# Designing a minibinder against the loops of an NlpC/P60 protein

The target, an NlpC/P60 family protein from Microbulbifer (possibly a single domain of it): MNPQRQATLAHARGLVAKGVRWRHRGRTEWAIDCVGMIVLSLRAAGVDIEDEKHYGREPWKDGLRQKMQRRFGNPIAEPLWQPGDIAVFKSPQKTDPSHVGFLGDYPHGGFTLIHAHADQDCREHILDKRWRRLLVEVYSPWVT

The starting minibinder, 88 residues long: HRILRILRRDIRIMRRLARSAPRDVAEFLEDIFDDIEWEAEEHGASEESLKDILEEVEDALILGKDRVPFNIRQILRRLRRRLRRELQ

The predicted pose of the binder on its target:
């Protein structure tokens, strides 16, 4: 795993360890949302990323998808997934994406999901079948 | 609109007061104040906008608790009360 991927995951896992609370559009280590975790963790790793925090409760309808695609390109196929990549999810009740998180490395195979969620704050857990069913697309901040 | 003028005034006052708070508290408050100002500038005093602004004020009180300076909490509580009246 390259150093930027390691630094990104270390930052995101740091937020989990501190029990950082969820706040819509949050961008601080006191309170953060799903996009905030992505932005702050990538920046902590030295990745230059523009932050647009002025989205509604449906960020994909407010231009967040276009900004991610402009920055990261097209979604990547599962064989190319690596720890530190960004997973995008829908809710069970909606068709549009509404949530993002990092794919984490897992010693026993597969991935974890590292994310900030309204109901659970910052958490890391196995990317199980329930979450995989909600997975829409994955982006890589790194071409390689 | 009158509520927007009150918001801008109160945010200006709270930002000044936050300069003497611990850095992590000040950063937390500035994050919220930026969101309130953006919502007011982009969407004005619509019902949806005022609901979102109210949520931001409540986040500051609920997540900040007594780590937010008392004088700032007093302003936030008054603003919460005004926003609730506007939304009745």

The site is made of target loops, spanning Arg21 to Ala31 along with Lys53, His54 and Arg57. It is rich in positive charge and also offers the aromatic ring of Trp30. The binder meets it mainly with helices 2 and 3 and the loop that follows them. All structures and binding outcomes here are computed, not measured. Each round makes its mutations in the best design so far and is judged against that design.

## Helix 3 and the target's arginines

What does L63I, in the binder's helix 3, do?

Result: It is predicted to be advantageous and is kept. Leu63 lay against the target's Arg21 and Arg23, and Ile63 holds both while also reaching the target's Ala31. Isoleucine branches closer to the backbone, which may suit this patch better. The binder's Lys65 also stops crowding the like-charged target Arg21 in this model.

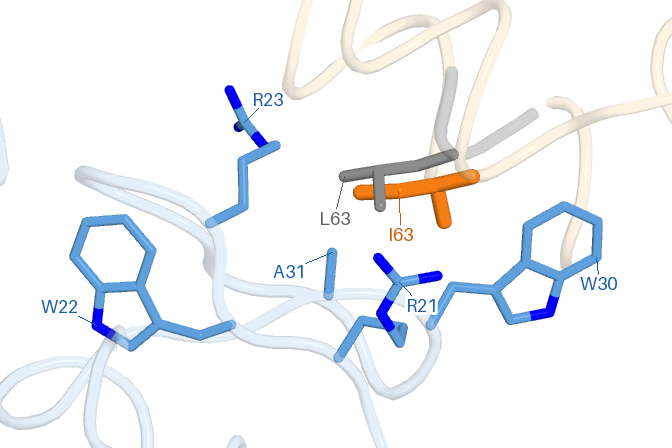
L63I near the target's Arg21, Arg23 and Ala31, with the old side chain in gray, the new one in orange and target residues in blue. The close-ups each come from a single predicted structure, whose polar contacts are dashed; only those that persist from model to model count as bonds in the text.

How does E56N, earlier in the same helix, fare?

Result: This mutation is predicted to be advantageous, and it is carried forward. The salt bridge from Glu56 to the target's Arg23 becomes a hydrogen bond from neutral Asn56. The binder's Asp59 now forms a salt bridge with that arginine, while Ile63 loses touch with it. The charge pairing thus moves to a neighbour, perhaps with less crowding of acids around one partner.

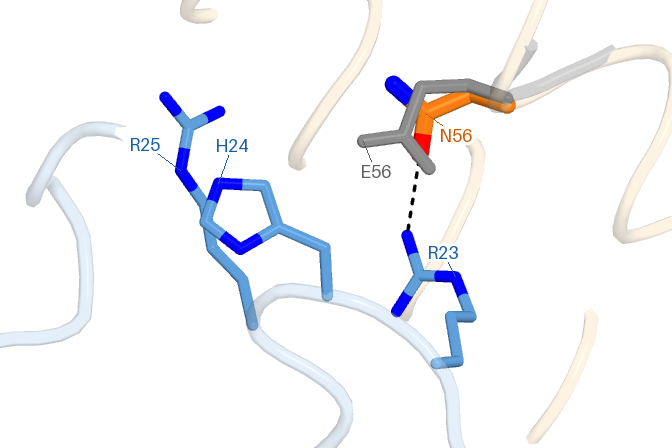
E56N beside the target's Arg23, His24 and Arg25.

What happens with N56Q+I63Y, both in helix 3?

Result: The pair is predicted to be severely damaging and is discarded. Asn56 had hydrogen-bonded to the target's Arg23, and Ile63 had rested on the target's Arg21 and Ala31. With longer glutamine and bulkier tyrosine, the binder can no longer be placed reliably. Crowding is plausible, but neither mutation can be singled out.

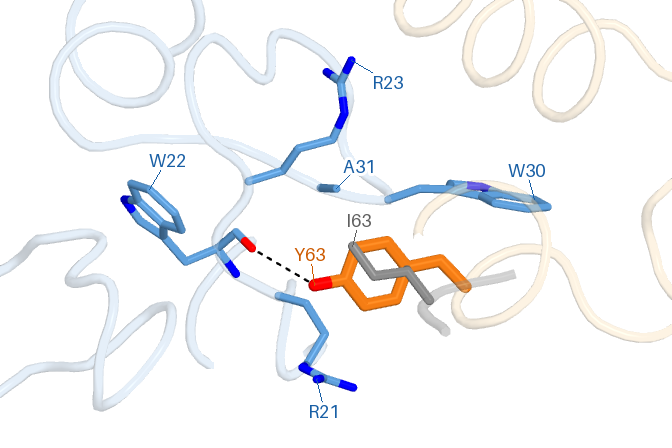
I63Y with the target's Arg21, Arg23, Trp30 and Ala31.

## Helix 2 and the neighbouring helices

What comes of D24E+D52E, which lengthens one acid in helix 2 and another in helix 3?

Result: Together they are predicted to be advantageous, and both stay. Like the aspartate before it, Glu24 lies against the target's Trp30 and hydrogen-bonds to it. Asp52 had paired with the target's Arg25 and Arg57, whereas Glu52 pairs only with Arg57. The binder's Asp35 gains contact with that Arg25. These shifts do not clearly explain the gain or show which mutation supplies it.

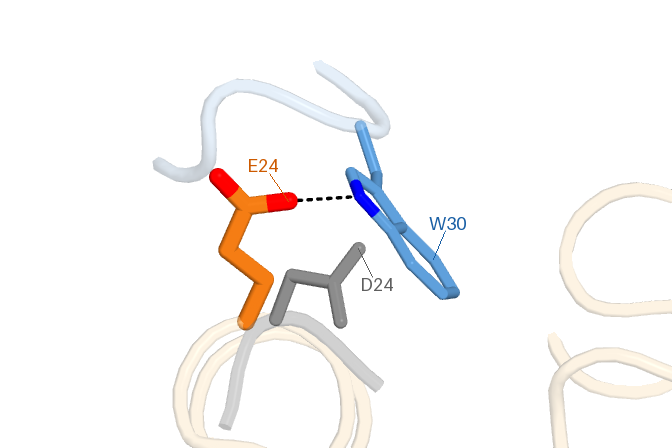
D24E next to the target's Trp30.

How does the design respond to W38I in helix 2?

Result: The prediction is that it is highly damaging, so Trp38 stays. The tryptophan covered the target's Arg25 and His54 and hydrogen-bonded to the histidine. Ile38 keeps only a nonpolar contact with His54. Isoleucine has neither a broad ring to lay against an arginine nor a side-chain hydrogen-bond donor, which probably accounts for the loss.

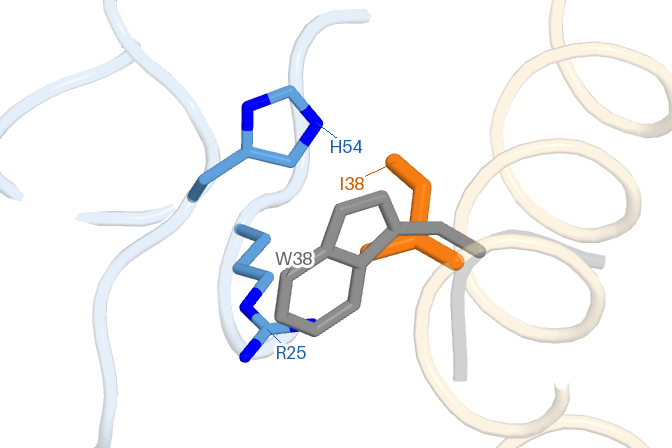
W38I facing the target's Arg25 and His54.

What about D31Y+I32Y, in the middle of helix 2?

Result: This combination is predicted to be very damaging and is dropped. The binder's Asp31 had formed salt bridges with the target's Arg23 and Lys53, hydrogen-bonded to the backbone of its Arg27, and nestled against that residue and Thr28. The binder's Ile32 had leaned on the same Arg23. With two tyrosines, no dependable binding arrangement emerges. Lost charge, added bulk or both could be responsible.

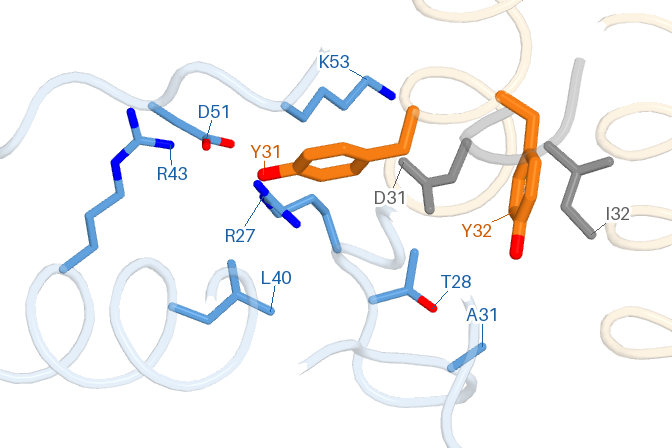
D31Y+I32Y with target residues including Arg27, Thr28 and Lys53.

What is the effect of S20R+F70A, in helices 1 and 4?

Result: The pair is predicted to be tolerated, leaving the outcome about the same, and it is not adopted. Neither position makes lasting contact with the target before or after. That probably explains why such marked changes in charge and size matter so little.

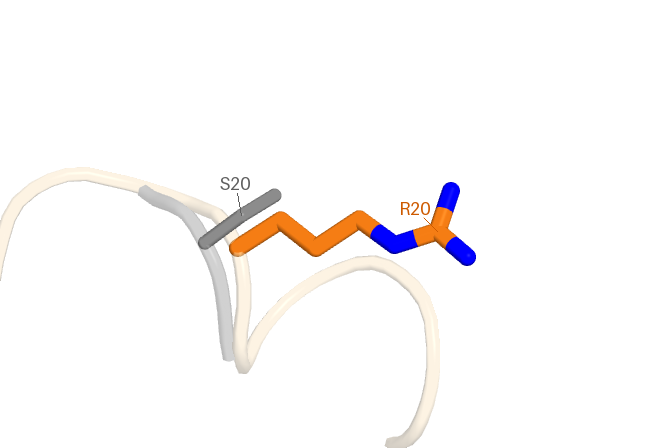
S20R, with no target residue near enough to be drawn.

## From the target's Trp30 to its Arg57

Where does V25A, near the start of helix 2, lead?

Result: The model predicts it to be advantageous, and Ala25 joins the best design so far. Both valine and alanine touch the target's Trp30, so the contacts alone do not explain the gain. Alanine favors helices more than valine does, and its smaller side chain may let the ring sit more comfortably.

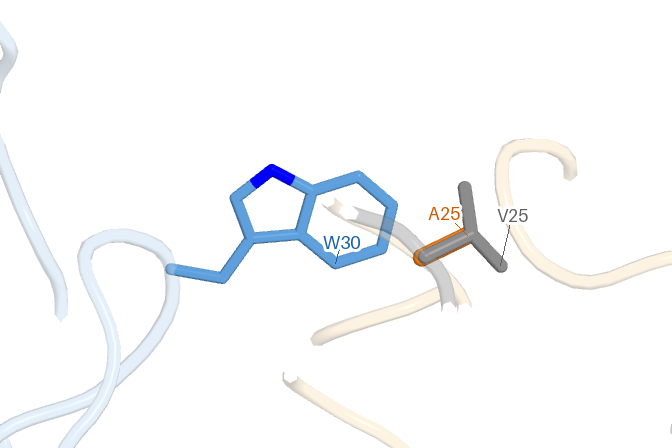
V25A against the target's Trp30.

What follows from D31W+R67W, in helix 2 and the loop after helix 3?

Result: These mutations are predicted to be strongly damaging, and neither is kept. The binder gives up Asp31, the partner of the target's Arg23, Lys53 and Arg27 backbone, as well as Arg67, which lay along the target's Trp30. Its position on the target becomes uncertain. A large neutral ring seems a poor substitute for an acid among positive charges, though the two effects cannot be separated.

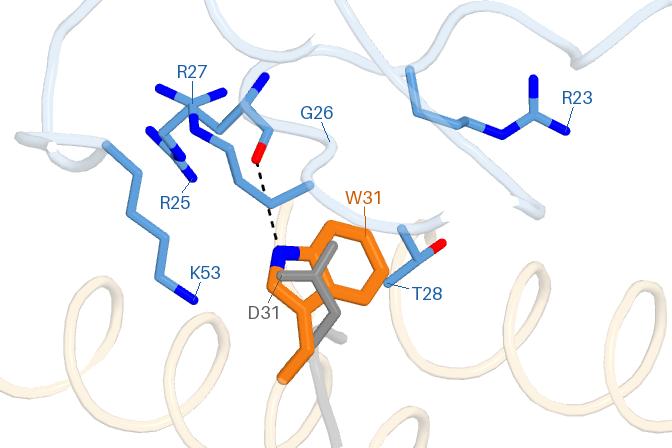
D31W among the target's Arg23, Arg27, Thr28 and Lys53.

And E27L+R67W, which combines that loop mutation with another in helix 2?

Result: It is predicted to be heavily damaging and is set aside. The binder's Glu27 only grazed the target's Thr28, while Leu27 meets the target's Trp30, as does Trp67 in place of arginine. However, the binder's Glu24 loses its hydrogen bond to Trp30, and Ala25 loses contact with the ring. The new nonpolar groups may disturb the existing fit. Easing the like-charge approach of Glu24 to the target's Glu29 evidently does not compensate.

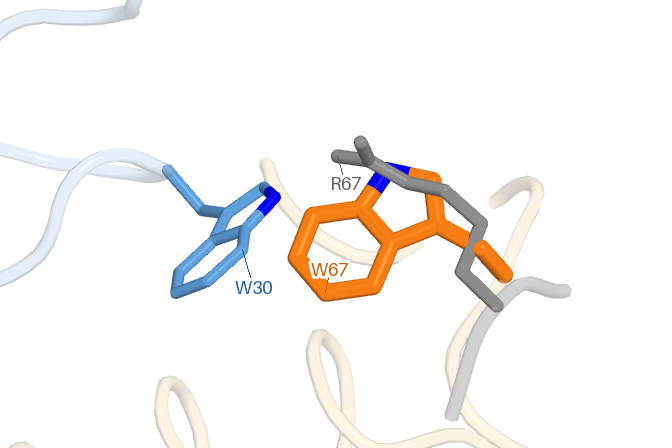
R67W alongside the target's Trp30.

How does E55L+V68L, in helix 3 and the following loop, turn out?

Result: The pair is predicted to be advantageous, and both leucines are retained. Glu55 had a salt bridge with the target's Arg57, which Leu55 merely brushes. Position 68 only skims the target's Trp30 with either side chain. Elsewhere, the binder's Ile63 regains the target's Arg23, and the binder's Glu39 loses its salt bridge to the target's Arg25. The contacts offer no clear reason for the gain, but those salt bridges appear dispensable here.

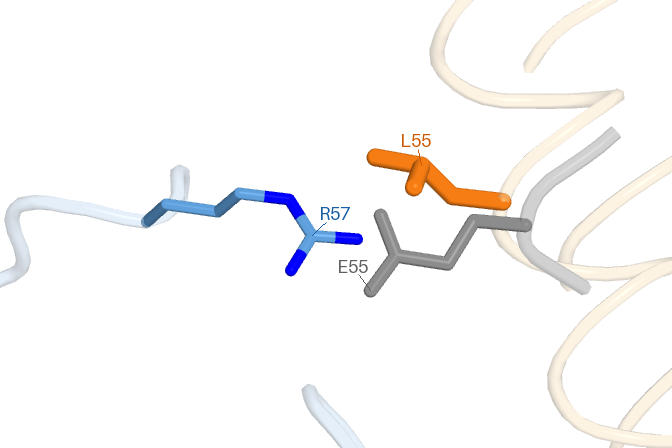
E55L near the target's Arg57.

What does F28L do in helix 2?

Result: It is predicted to be badly damaging, so phenylalanine remains. The binder's Phe28 pressed against the target's Trp30 and Ala31, but Leu28 leaves the tryptophan and hardly reaches the alanine. The binder's Glu24 also loses its hydrogen bond to Trp30, and Ala25 comes away from the ring. New polar links, from binder Glu27 to target Trp30 and from binder Glu39 to target Arg25, do not make up for this. The flat phenyl ring probably organizes this whole corner.

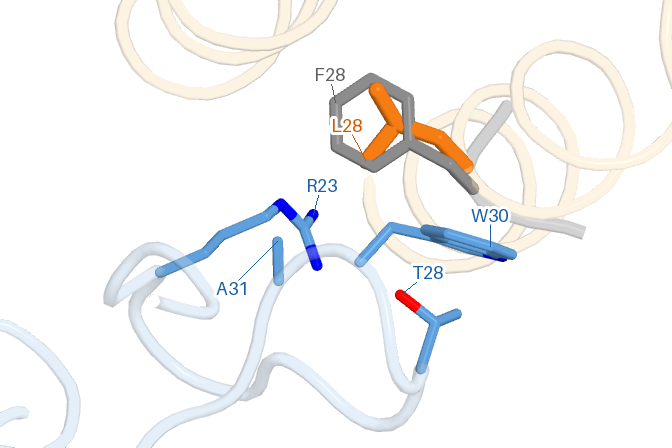
F28L with the target's Thr28, Trp30 and Ala31.

## Along the binding face of helix 2

What happens when I32E+D35E places two glutamates in helix 2?

Result: The change is predicted to be sharply damaging and is not kept. Glu32 preserves the contact Ile32 had with the target's Arg23 and adds a salt bridge. Asp35 had paired with the target's Arg23 and Lys53, whereas Glu35 pairs with its Arg25 and Lys53 and hydrogen-bonds to its His54. The binder's Glu24 gains a salt bridge to the target's Lys18, but Asp59 loses its own to Arg23. New charge pairs do not ensure a better design, perhaps because these disrupt the arrangement around Arg23 or put a charge where a nonpolar group fits better.

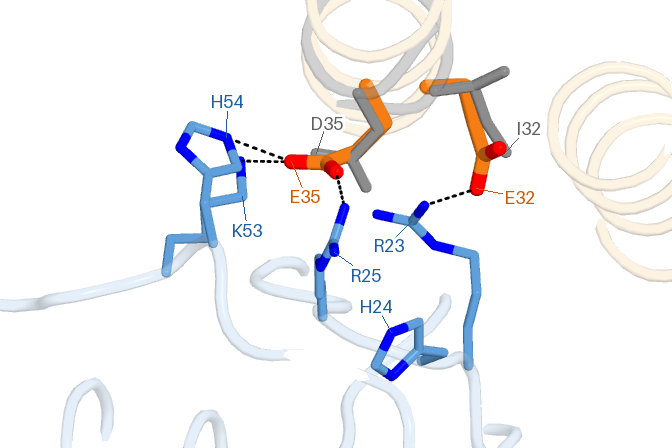
I32E+D35E beside the target's Arg23, Arg25, Lys53 and His54.

How does F28I+I63L, spanning helices 2 and 3, compare?

Result: Predicted to be greatly damaging, the pair is left behind. Ile28 still touches the target's Trp30 but loses the target's Ala31, while Leu63 meets the same residues as Ile63. As with F28L, the binder's Glu27 engages Trp30 while Glu24 loses its hydrogen bond and Ala25 its contact. That recurring pattern points to the missing phenyl ring, although undoing L63I may contribute.

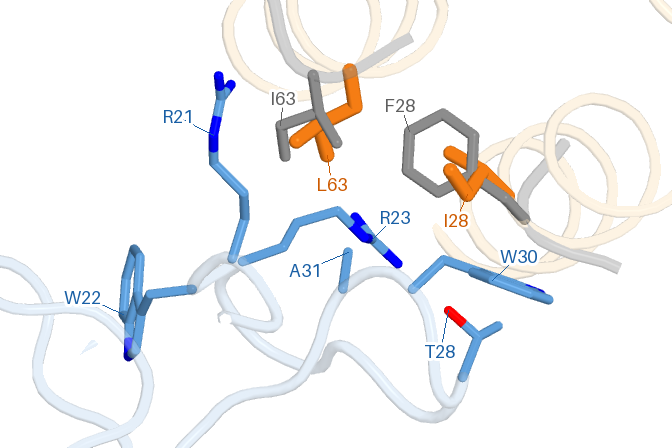
F28I+I63L with the target's Arg21, Arg23, Trp30 and Ala31.

What is the outcome of D35G+L68F, in helix 2 and the loop?

Result: It is predicted to be seriously damaging, and the best design so far stands. Gly35 cannot form the salt bridges Asp35 made with the target's Arg23 and Lys53, and it scarcely reaches the target's Arg25. Phe68 stays as marginal to the target's Trp30 as leucine was. The binder's Trp38 loses its hydrogen bond to the target's His54, which binds to the binder's Asp34 instead, and other contacts shift too. Losing the acid and putting flexible glycine in a helix is a likely cause, though it is not tested alone.

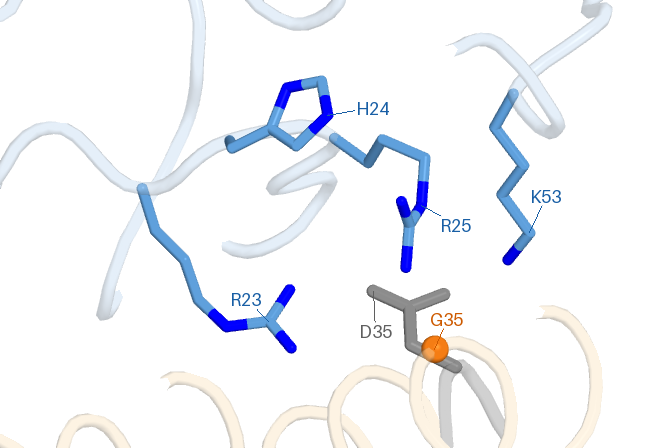
D35G near the target's Arg23, Arg25 and Lys53.

What does D31Q+W38T bring to helix 2?

Result: The pair is predicted to be deeply damaging and is not taken up. Gln31 keeps the hydrogen bond to the backbone of the target's Arg27 but, being neutral, loses the salt bridges to its Arg23 and Lys53. Thr38 makes no lasting contact where tryptophan covered the target's Arg25 and His54. The binder's Asp35 also lets go of Lys53. Since W38I alone was very costly, the share due to D31Q is unknown.

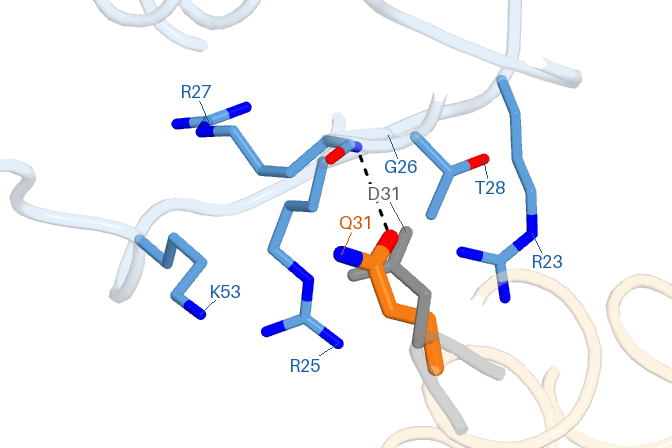
D31Q among the target's Arg23, Arg27, Thr28 and Lys53.

## The whole interface

The best design overall comes from the E55L+V68L round and carries D24E+V25A+D52E+E55L+E56N+L63I+V68L. It is predicted to be far better than the starting binder, and its interface is modelled with confidence.

Its sequence: HRILRILRRDIRIMRRLARSAPREAAEFLEDIFDDIEWEAEEHGASEESLKEILLNVEDALIIGKDRLPFNIRQILRRLRRRLRRELQ

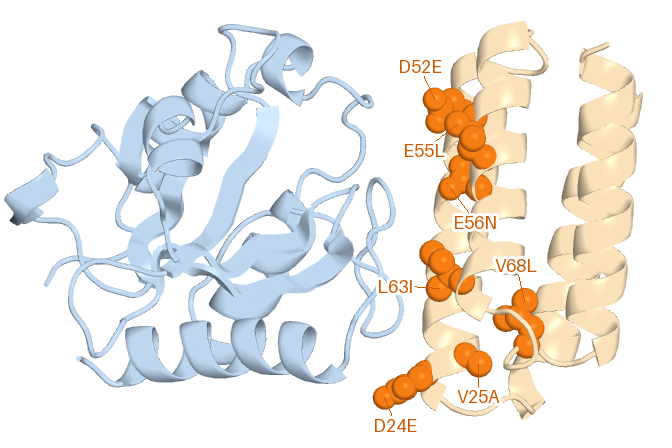
The whole final complex, with the target in pale blue, the binder in pale orange and side chains that differ from the start as orange spheres.

What does this target want from a binder?

The predictions favor an aromatic side chain at each end of the site: binder Phe28 against the target's Trp30 and Ala31, and binder Trp38 against its Arg25 and His54. Around Trp30, they also favor a small Ala25, with Glu24 supplying a hydrogen bond and Arg67 lying along the ring.

Between the aromatics, they favor short acids at binder positions 31 and 35, paired with the target's Arg23 and Lys53, and nonpolar Ile32 beside them. The evidence is less direct here, because these positions were only changed in pairs of mutations. On helix 3, the preferred arrangement has neutral Asn56, acidic Asp59 and branched Ile63 around the target's Arg23, with Glu52 paired to its Arg57.

The predictions argue against replacing either aromatic with a smaller aliphatic residue, and against combinations that remove the central acids or crowd the binding face with new rings. Nor do they reward salt bridges for their own sake: even on this positively charged site, the placement of an acid appears to matter more than added negative charge.